# Designing a minibinder against Avd

The target was the diversity-generating retroelement protein Avd, from Planctomycetota.

Target sequence: MMAEELKVIADFYDFMLWMIKHTEKFPRHHRYSLGLAIENRLQSILGLLLRAKYTRDKAPILSEANMELEALRFQIRLAKDLKVLPVKSHGHAAGLMQSIGSQIGGWAKRKA

Starting binder sequence: MSEASRTITRIYRFFRNQKRSFLKQVAKSEDPEEGLKAATEYLAILEKLMIRKVDRALEDEEEE

Predicted structure:
Amino acid sequence: MMAEELKVIADFYDFMLWMIKHTEKFPRHHRYSLGLAIENRLQSILGLLLRAKYTRDKAPILSEANMELEALRFQIRLAKDLKVLPVKSHGHAAGLMQSIGSQIGGWAKRKA
Amino acid sequence: MSEASRTITRIYRFFRNQKRSFLKQVAKSEDPEEGLKAATEYLAILEKLMIRKVDRALEDEEEE
């Protein structure tokens, strides 16, 4: 219970910081448009995970976090398709997002 | 008004809107004390991220 909550939040925080290092390297034209949009989505997911940490009925919040993670996958794929995120970095991000999604799913299945 | 100044204004607006949206969500919390705990953690992280982003925008100005 507590260990899994701390792990997914810690893993997402590490992923968020790693992704921000990449959006900071976007060409200036994309850095404050697509890059900022990605960062805002990351912030929204972090907020949902922190709300879930402090809420008894976590399932609706975690379901929303999963939907936001799906939207983030699209934004990061778009960054790869626009060639502002390297293909290897996209692959790494996809793996991390899948791991985080599995942890959110596991967390949602645990009931109070 | 410089390009950097417009970018910094955009960054402040984005973070302000994100903070406002989150606070609206936690105002619906079942337990106000727990909502405050979530807000405290989230807002501290957002402040650090905003400062980092503003610093990057100032560095972009120096590259000219």

All structures here were computed rather than measured, and every statement about binding is a prediction drawn from the modelled interface.

## Trial 1: E30Q and A57G

The starting binder was the first template, the running best against which substitutions were compared. Its loop residue Glu30 grazed target Arg56, while Ala57, in helix 2, rested on target Tyr32. Together, E30Q and A57G were predicted to destabilize the complex severely. No reliable binding arrangement emerged. Glycine may have loosened the helix and removed support for Tyr32, but the two effects could not be separated.

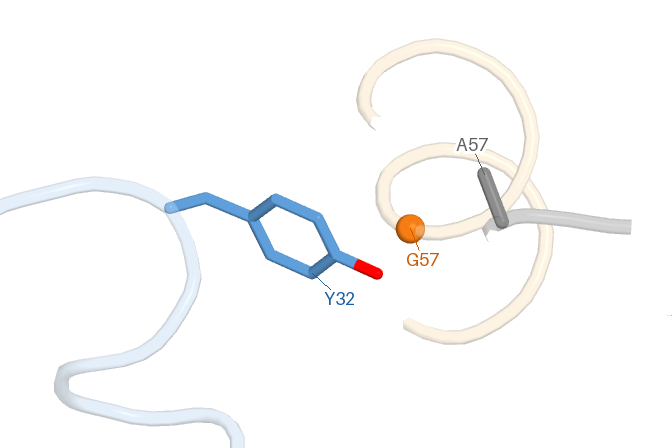
A57G beside target Tyr32, with the old side chain in gray, the new in orange and target residues in blue. In every panel, a dashed line is a polar contact in that particular model; the text counts only contacts that most of the models share.

## Trial 2: Q18L

Gln18, in the binder's helix 1, hydrogen-bonded to Avd's Ser44 and Asn40 backbone and lay against its Gln43. With leucine there, predicted binding was sharply reduced. The binder could not be placed with confidence, probably because leucine offered these polar groups no hydrogen bonds.

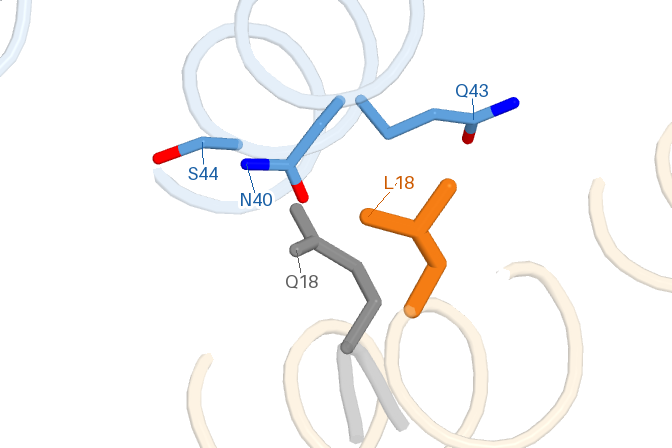
Q18L with target Asn40, Gln43 and Ser44.

## Trial 3: Y42V

In helix 2, binder Tyr42 covered Avd's Gln43, Leu46, Gly47 and Leu50 and hydrogen-bonded to the Gln43 backbone. Y42V was predicted to weaken binding. Valine reached only target Leu46, and binder Gln18 lost its bond to target Ser44. A short side chain apparently could not fill the shallow space over Gly47.

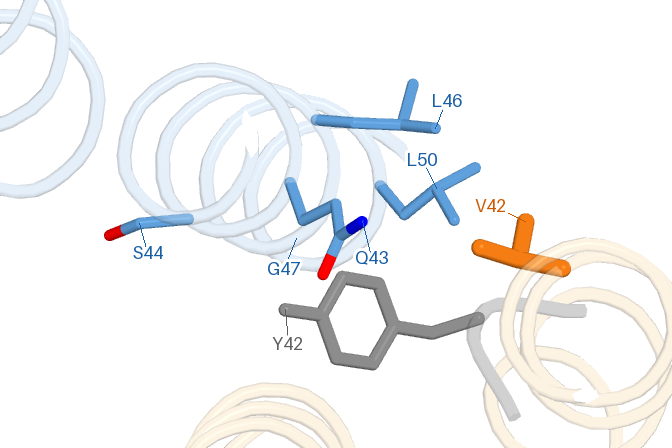
Y42V with target Gln43, Ser44, Leu46, Gly47 and Leu50.

## Trial 4: Q18L and R56K

Q18L was paired with a substitution at binder Arg56, which hydrogen-bonded from helix 2 to Avd's Glu24 backbone, near the like charge of target Arg31. The pair was predicted to diminish binding greatly. The model found no dependable fit. Q18L alone had done the same, so little could be learned about Lys56.

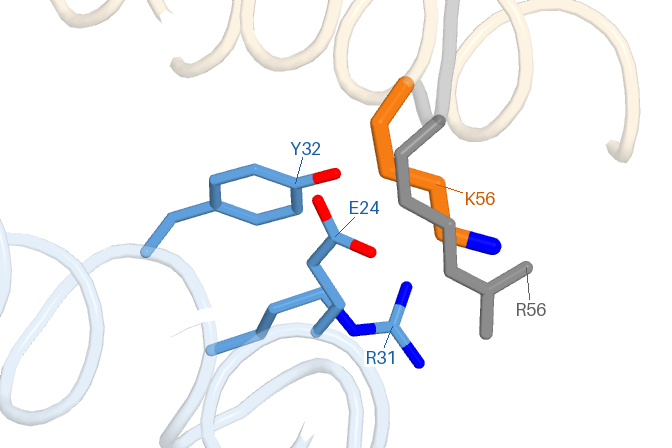
R56K with target Glu24, Arg31 and Tyr32.

## Trial 5: E3L and R52D

Both original residues formed salt bridges: binder Glu3, in helix 1, with target Arg28, and binder Arg52, in helix 2, with target Glu24. These substitutions were predicted to destabilize the complex heavily, leaving the binder's placement uncertain. Leucine cannot form a salt bridge and aspartate would likely repel Glu24, so either could have contributed.

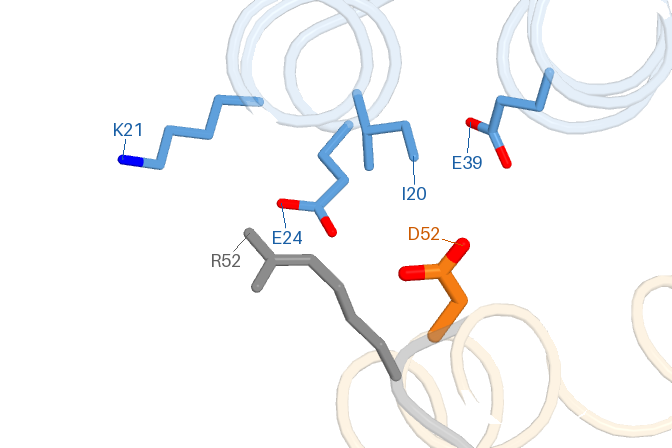
R52D, with the variant overlaid on the template's pose, near target Ile20, Lys21, Glu24 and Glu39.

## Trial 6: E30M and Y42F

Binder Glu30 had only a marginal contact, whereas Tyr42 both packed on Avd and hydrogen-bonded to its Gln43 backbone. The combination was predicted to strengthen binding greatly and became the template.

Met30 settled against target Arg51 and Tyr54. Phe42 gave up the hydrogen bond but still covered target Leu46, Gly47 and Leu50. Flexible methionine plausibly extended the hydrophobic contact while phenylalanine preserved its center, though neither substitution was tested alone.

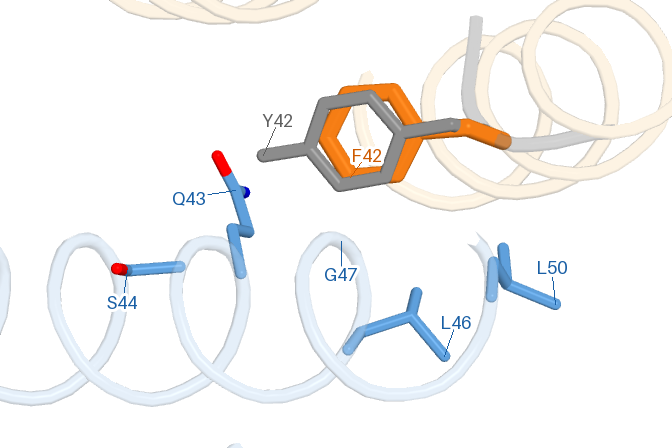
Y42F with target Gln43, Ser44, Leu46, Gly47 and Leu50.

## Trial 7: E3A and K53H

Binder Glu3 paired with target Arg28, and binder Lys53, in helix 2, with target Glu39. Predicted binding was much reduced by the two substitutions. Ala3 made no lasting contact, and His53 met Glu39 through packing and a hydrogen bond. Losing both salt bridges was the likely cost, since histidine is shorter than lysine and usually uncharged.

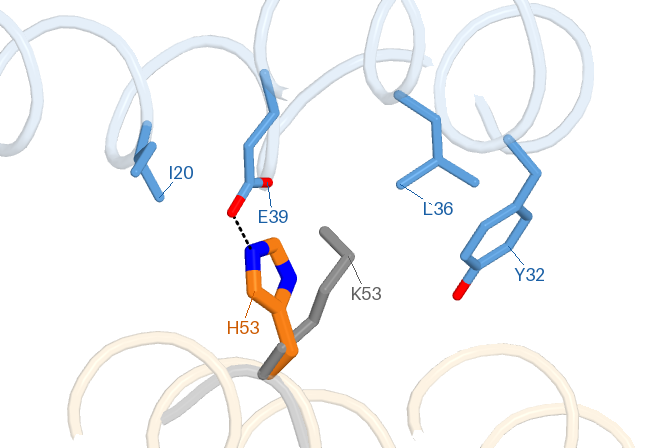
K53H with target Ile20, Tyr32, Leu36 and Glu39.

## Trial 8: M30F

The binder's Met30 lay against Avd's Arg51 and Tyr54. Phenylalanine in its place was predicted to weaken binding substantially. The ring found no stable partner, and contacts shifted along both binder helices. Hydrophobicity alone seemed insufficient here, perhaps because a rigid ring could not bend into the site as methionine had.

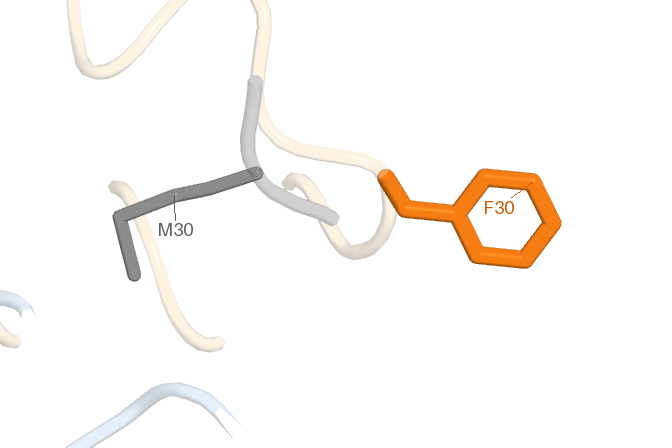
M30F, with the old binder overlaid on the new pose and no target residue near enough to draw.

## Trial 9: T7W

Thr7, early in the binder's helix 1, packed against target Tyr32. T7W was predicted to destabilize the complex. Tryptophan still touched Tyr32, but binder Asp60 lost its salt bridge to target Arg31. The bulky ring may have disturbed the neighboring contacts without gaining a new partner.

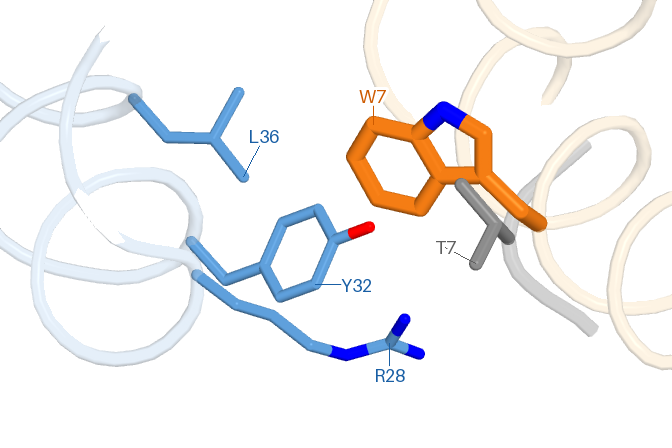
T7W with target Arg28, Tyr32 and Leu36.

## Trial 10: E34V

Binder Glu34, near the start of helix 2, leaned on target Tyr54. The change to valine was predicted to diminish binding. Val34 only brushed the ring, and its branched shape may have fitted this spot poorly, although the contacts did not establish a cause.

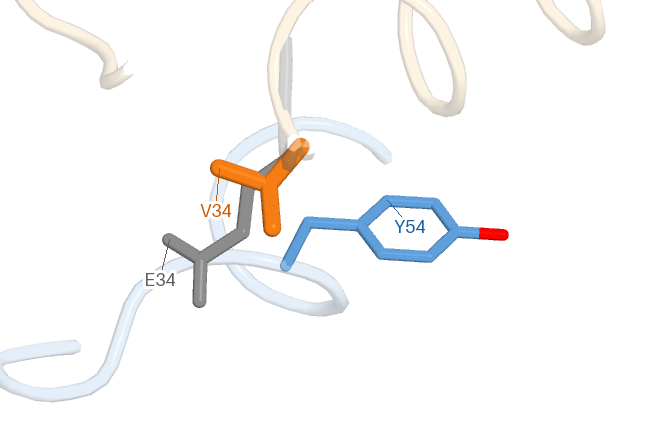
E34V beside target Tyr54.

## Trial 11: Q18L

In the current template, binder Gln18 hydrogen-bonded to target Asn40 and Gln43. Leucine was predicted to destabilize this complex severely. Once more there was no trustworthy placement, suggesting that the gains of trial 6 could not offset a nonpolar group at this polar site.

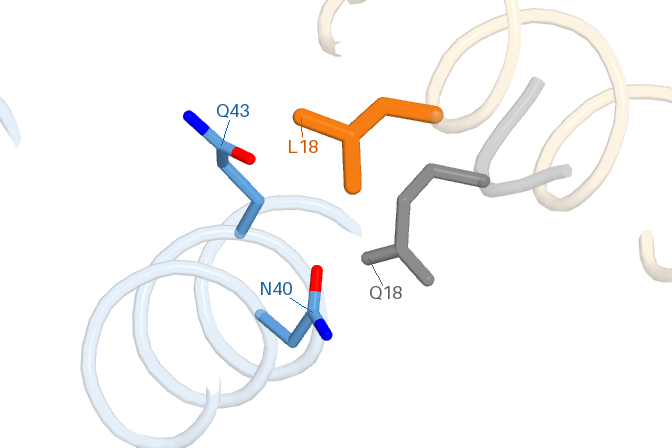
Q18L with target Asn40 and Gln43.

## Trial 12: K37R and F42H

On helix 2, binder Lys37 rested on target Tyr54, and Phe42 on target Leu46, Gly47 and Leu50. Predicted binding was strongly reduced in the double variant. Arg37 kept its contact, while His42 gained a hydrogen bond to Avd's Gln43 backbone but lost target Leu46. A smaller, polar ring probably suited this hydrophobic patch less well, though a cost from K37R could not be excluded.

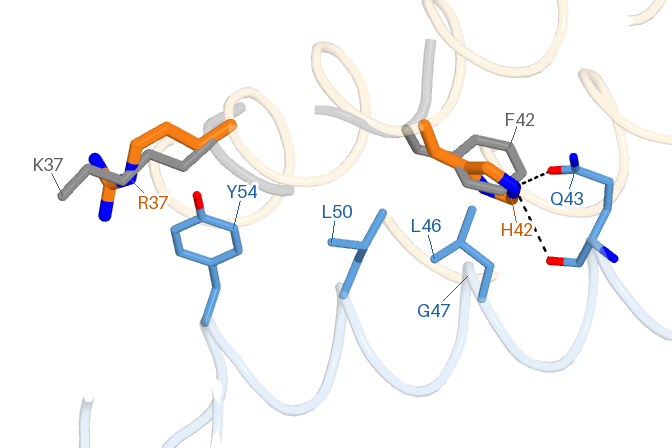
F42H and K37R with target Gln43, Leu46, Gly47, Leu50 and Tyr54.

## Trial 13: Q18A

This substitution cut binder Gln18, the hydrogen-bonding partner of Avd's Asn40 and Gln43, back to a methyl group. It was predicted to weaken binding, though less than leucine had. Ala18 scarcely reached Gln43. Both replacements removed the amide, and leucine may have paid an extra price for pressing nonpolar bulk against polar groups.

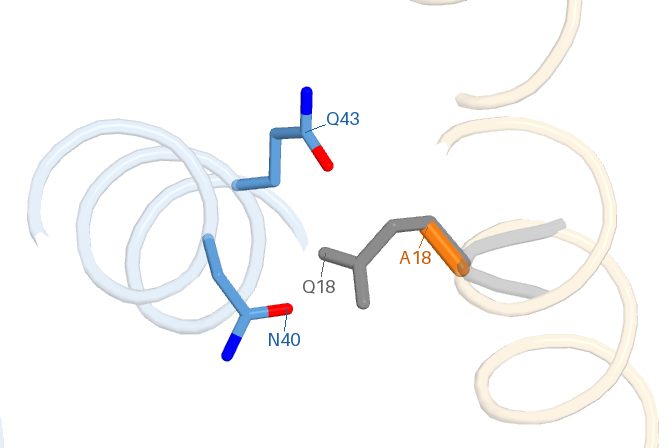
Q18A with target Asn40 and Gln43.

## Trial 14: D55N

Asp55, in the binder's helix 2, had no persistent contact with Avd. D55N was predicted to stabilize the complex and was carried into the template. Asn55 also stayed clear of the target, and binder Ser29 lost a hydrogen bond to target Arg51, so the contacts did not explain the gain. Removing a negative charge may have acted indirectly.

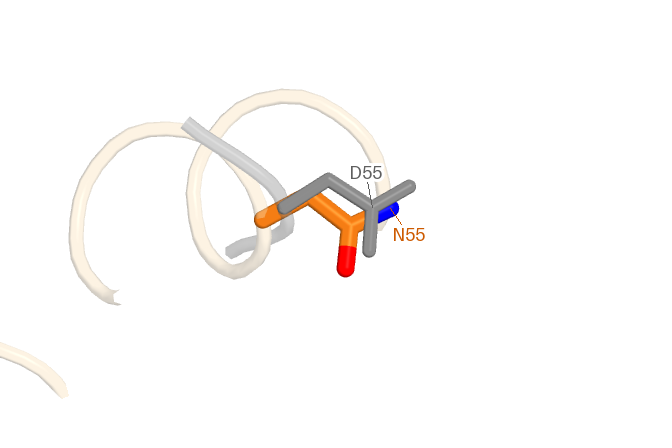
D55N, with no target residue near enough to draw.

## Trial 15: K37L and R56K

Binder Lys37 packed on target Tyr54, and binder Arg56 now formed a salt bridge with target Glu24. Predicted binding was essentially unchanged, and the template was kept. Leu37 still met Tyr54, while Lys56 touched Glu24 without the bridge. Packing may have been enough at both positions, unless opposing effects cancelled.

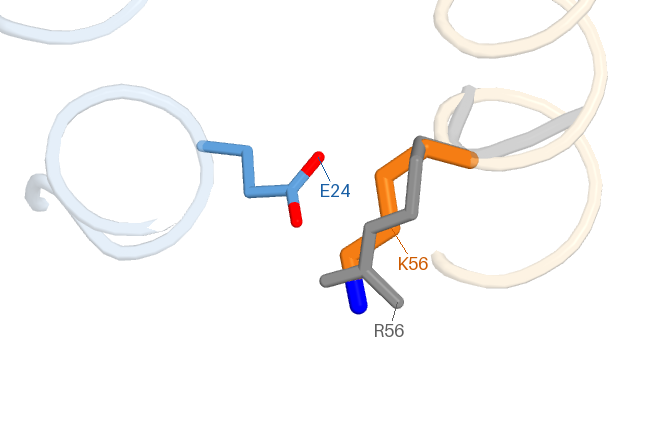
R56K beside target Glu24.

## Trial 16: S29L

At the end of helix 1, binder Ser29 lightly touched target Arg51. S29L was predicted to diminish binding drastically. Leucine made no consistent contact, and losses appeared elsewhere, including binder Gln25's packing on target Arg51 and binder Arg56's salt bridge to target Glu24. The larger residue may have disturbed the adjoining loop or the binder's seating.

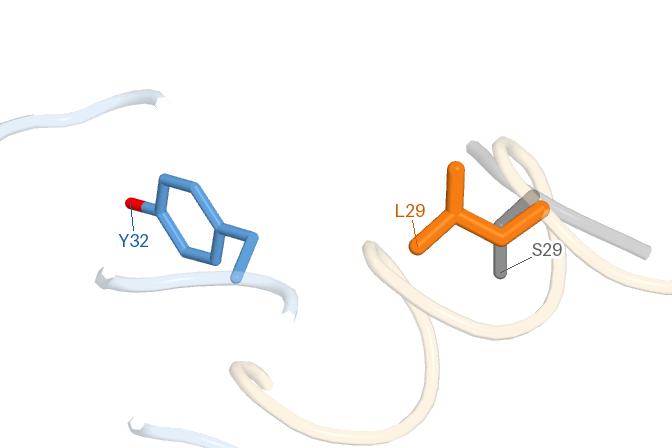
S29L, with the old binder overlaid on the new pose, near target Tyr32.

## Trial 17: F14Q

Binder Phe14, in helix 1, spread across Avd's Leu36, Glu39, Asn40 and Gln43. Glutamine was predicted to boost binding, and this variant became the template.

Gln14 touched only Leu36, but binder Phe15 and Phe42 regained contact with target Gln43. Binder Gln18 exchanged its hydrogen bond to Gln43 for one to target Ser44, and binder Glu3 lost its bridge to target Arg28. A slimmer, polar side chain probably suited this largely polar patch and let its neighbors settle.

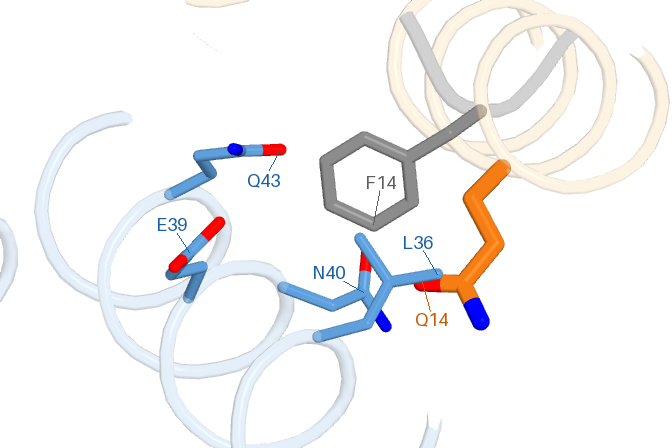
F14Q with target Leu36, Glu39, Asn40 and Gln43.

## Trial 18: E41D

From helix 2, binder Glu41 formed a salt bridge with target Lys53, hydrogen-bonded to target Tyr54, and packed on that ring and target Leu50. E41D left predicted binding about the same and was not adopted. Aspartate lost the ring packing but kept both polar interactions, suggesting that the carboxylate mattered more than chain length.

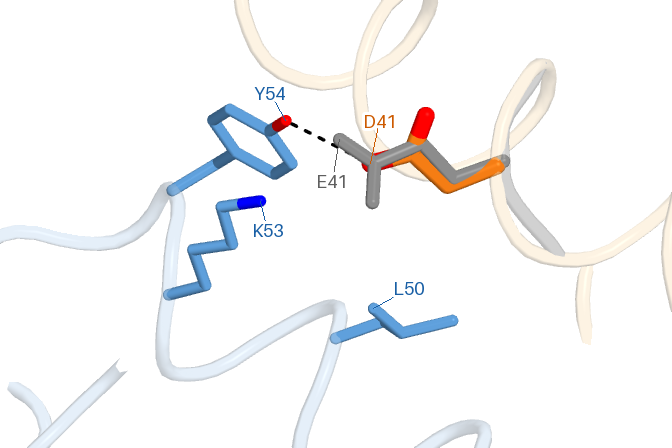
E41D with target Leu50, Lys53 and Tyr54.

## Trial 19: E34G

Binder Glu34 still lay against target Tyr54. With glycine, predicted binding was practically unchanged, so the template stood. Gly34 hardly touched the ring, much like Val34 in trial 10. That contact therefore appeared dispensable, and the earlier penalty more likely came from valine's own shape.

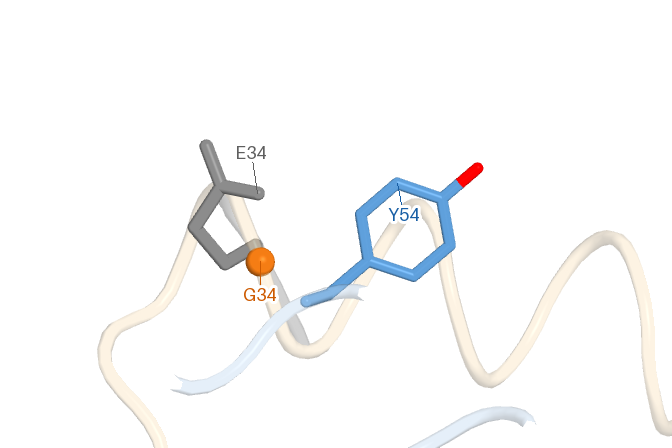
E34G beside target Tyr54.

## What the predictions favor against Avd

The best design came from trial 17 and carried F14Q, E30M, Y42F and D55N. Its interface was modelled with confidence, and its predicted binding was greatly improved over the start.

Final binder sequence: MSEASRTITRIYRQFRNQKRSFLKQVAKSMDPEEGLKAATEFLAILEKLMIRKVNRALEDEEEE

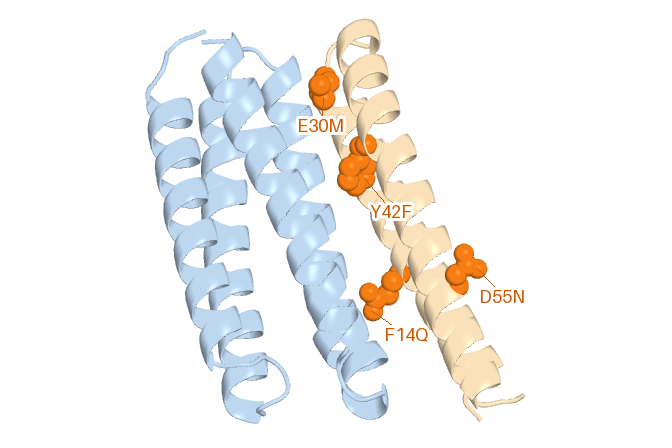
The final complex, with Avd in pale blue, the binder in pale orange and side chains differing from the start as orange spheres.

The predictions favored a hydrophobic aromatic ring at binder position 42, over Avd's Leu46, Gly47 and Leu50, together with flexible methionine at 30, against its Arg51 and Tyr54. The polar stretch around target Asn40, Gln43 and Ser44 favored glutamine at binder 18, and glutamine over phenylalanine at 14.

Complementary charges accompanied this packing. An acid of either length served at binder 41, opposite target Lys53. Binder Arg52 and Lys53 paired with target Glu24 and Glu39 and seemed worth keeping, although they were changed only in combination. Binder Thr7, Ile11, Ala57 and Asp60 surrounded target Tyr32. Away from the interface, asparagine was preferred to aspartate at binder 55.

On the binder, the predictions argued against leucine or alanine at 18, valine at 34 or 42, tryptophan at 7, leucine at 29 and phenylalanine at 30. Added hydrophobic bulk was no general route to better predicted binding; matching each patch's shape and polarity appeared to matter more.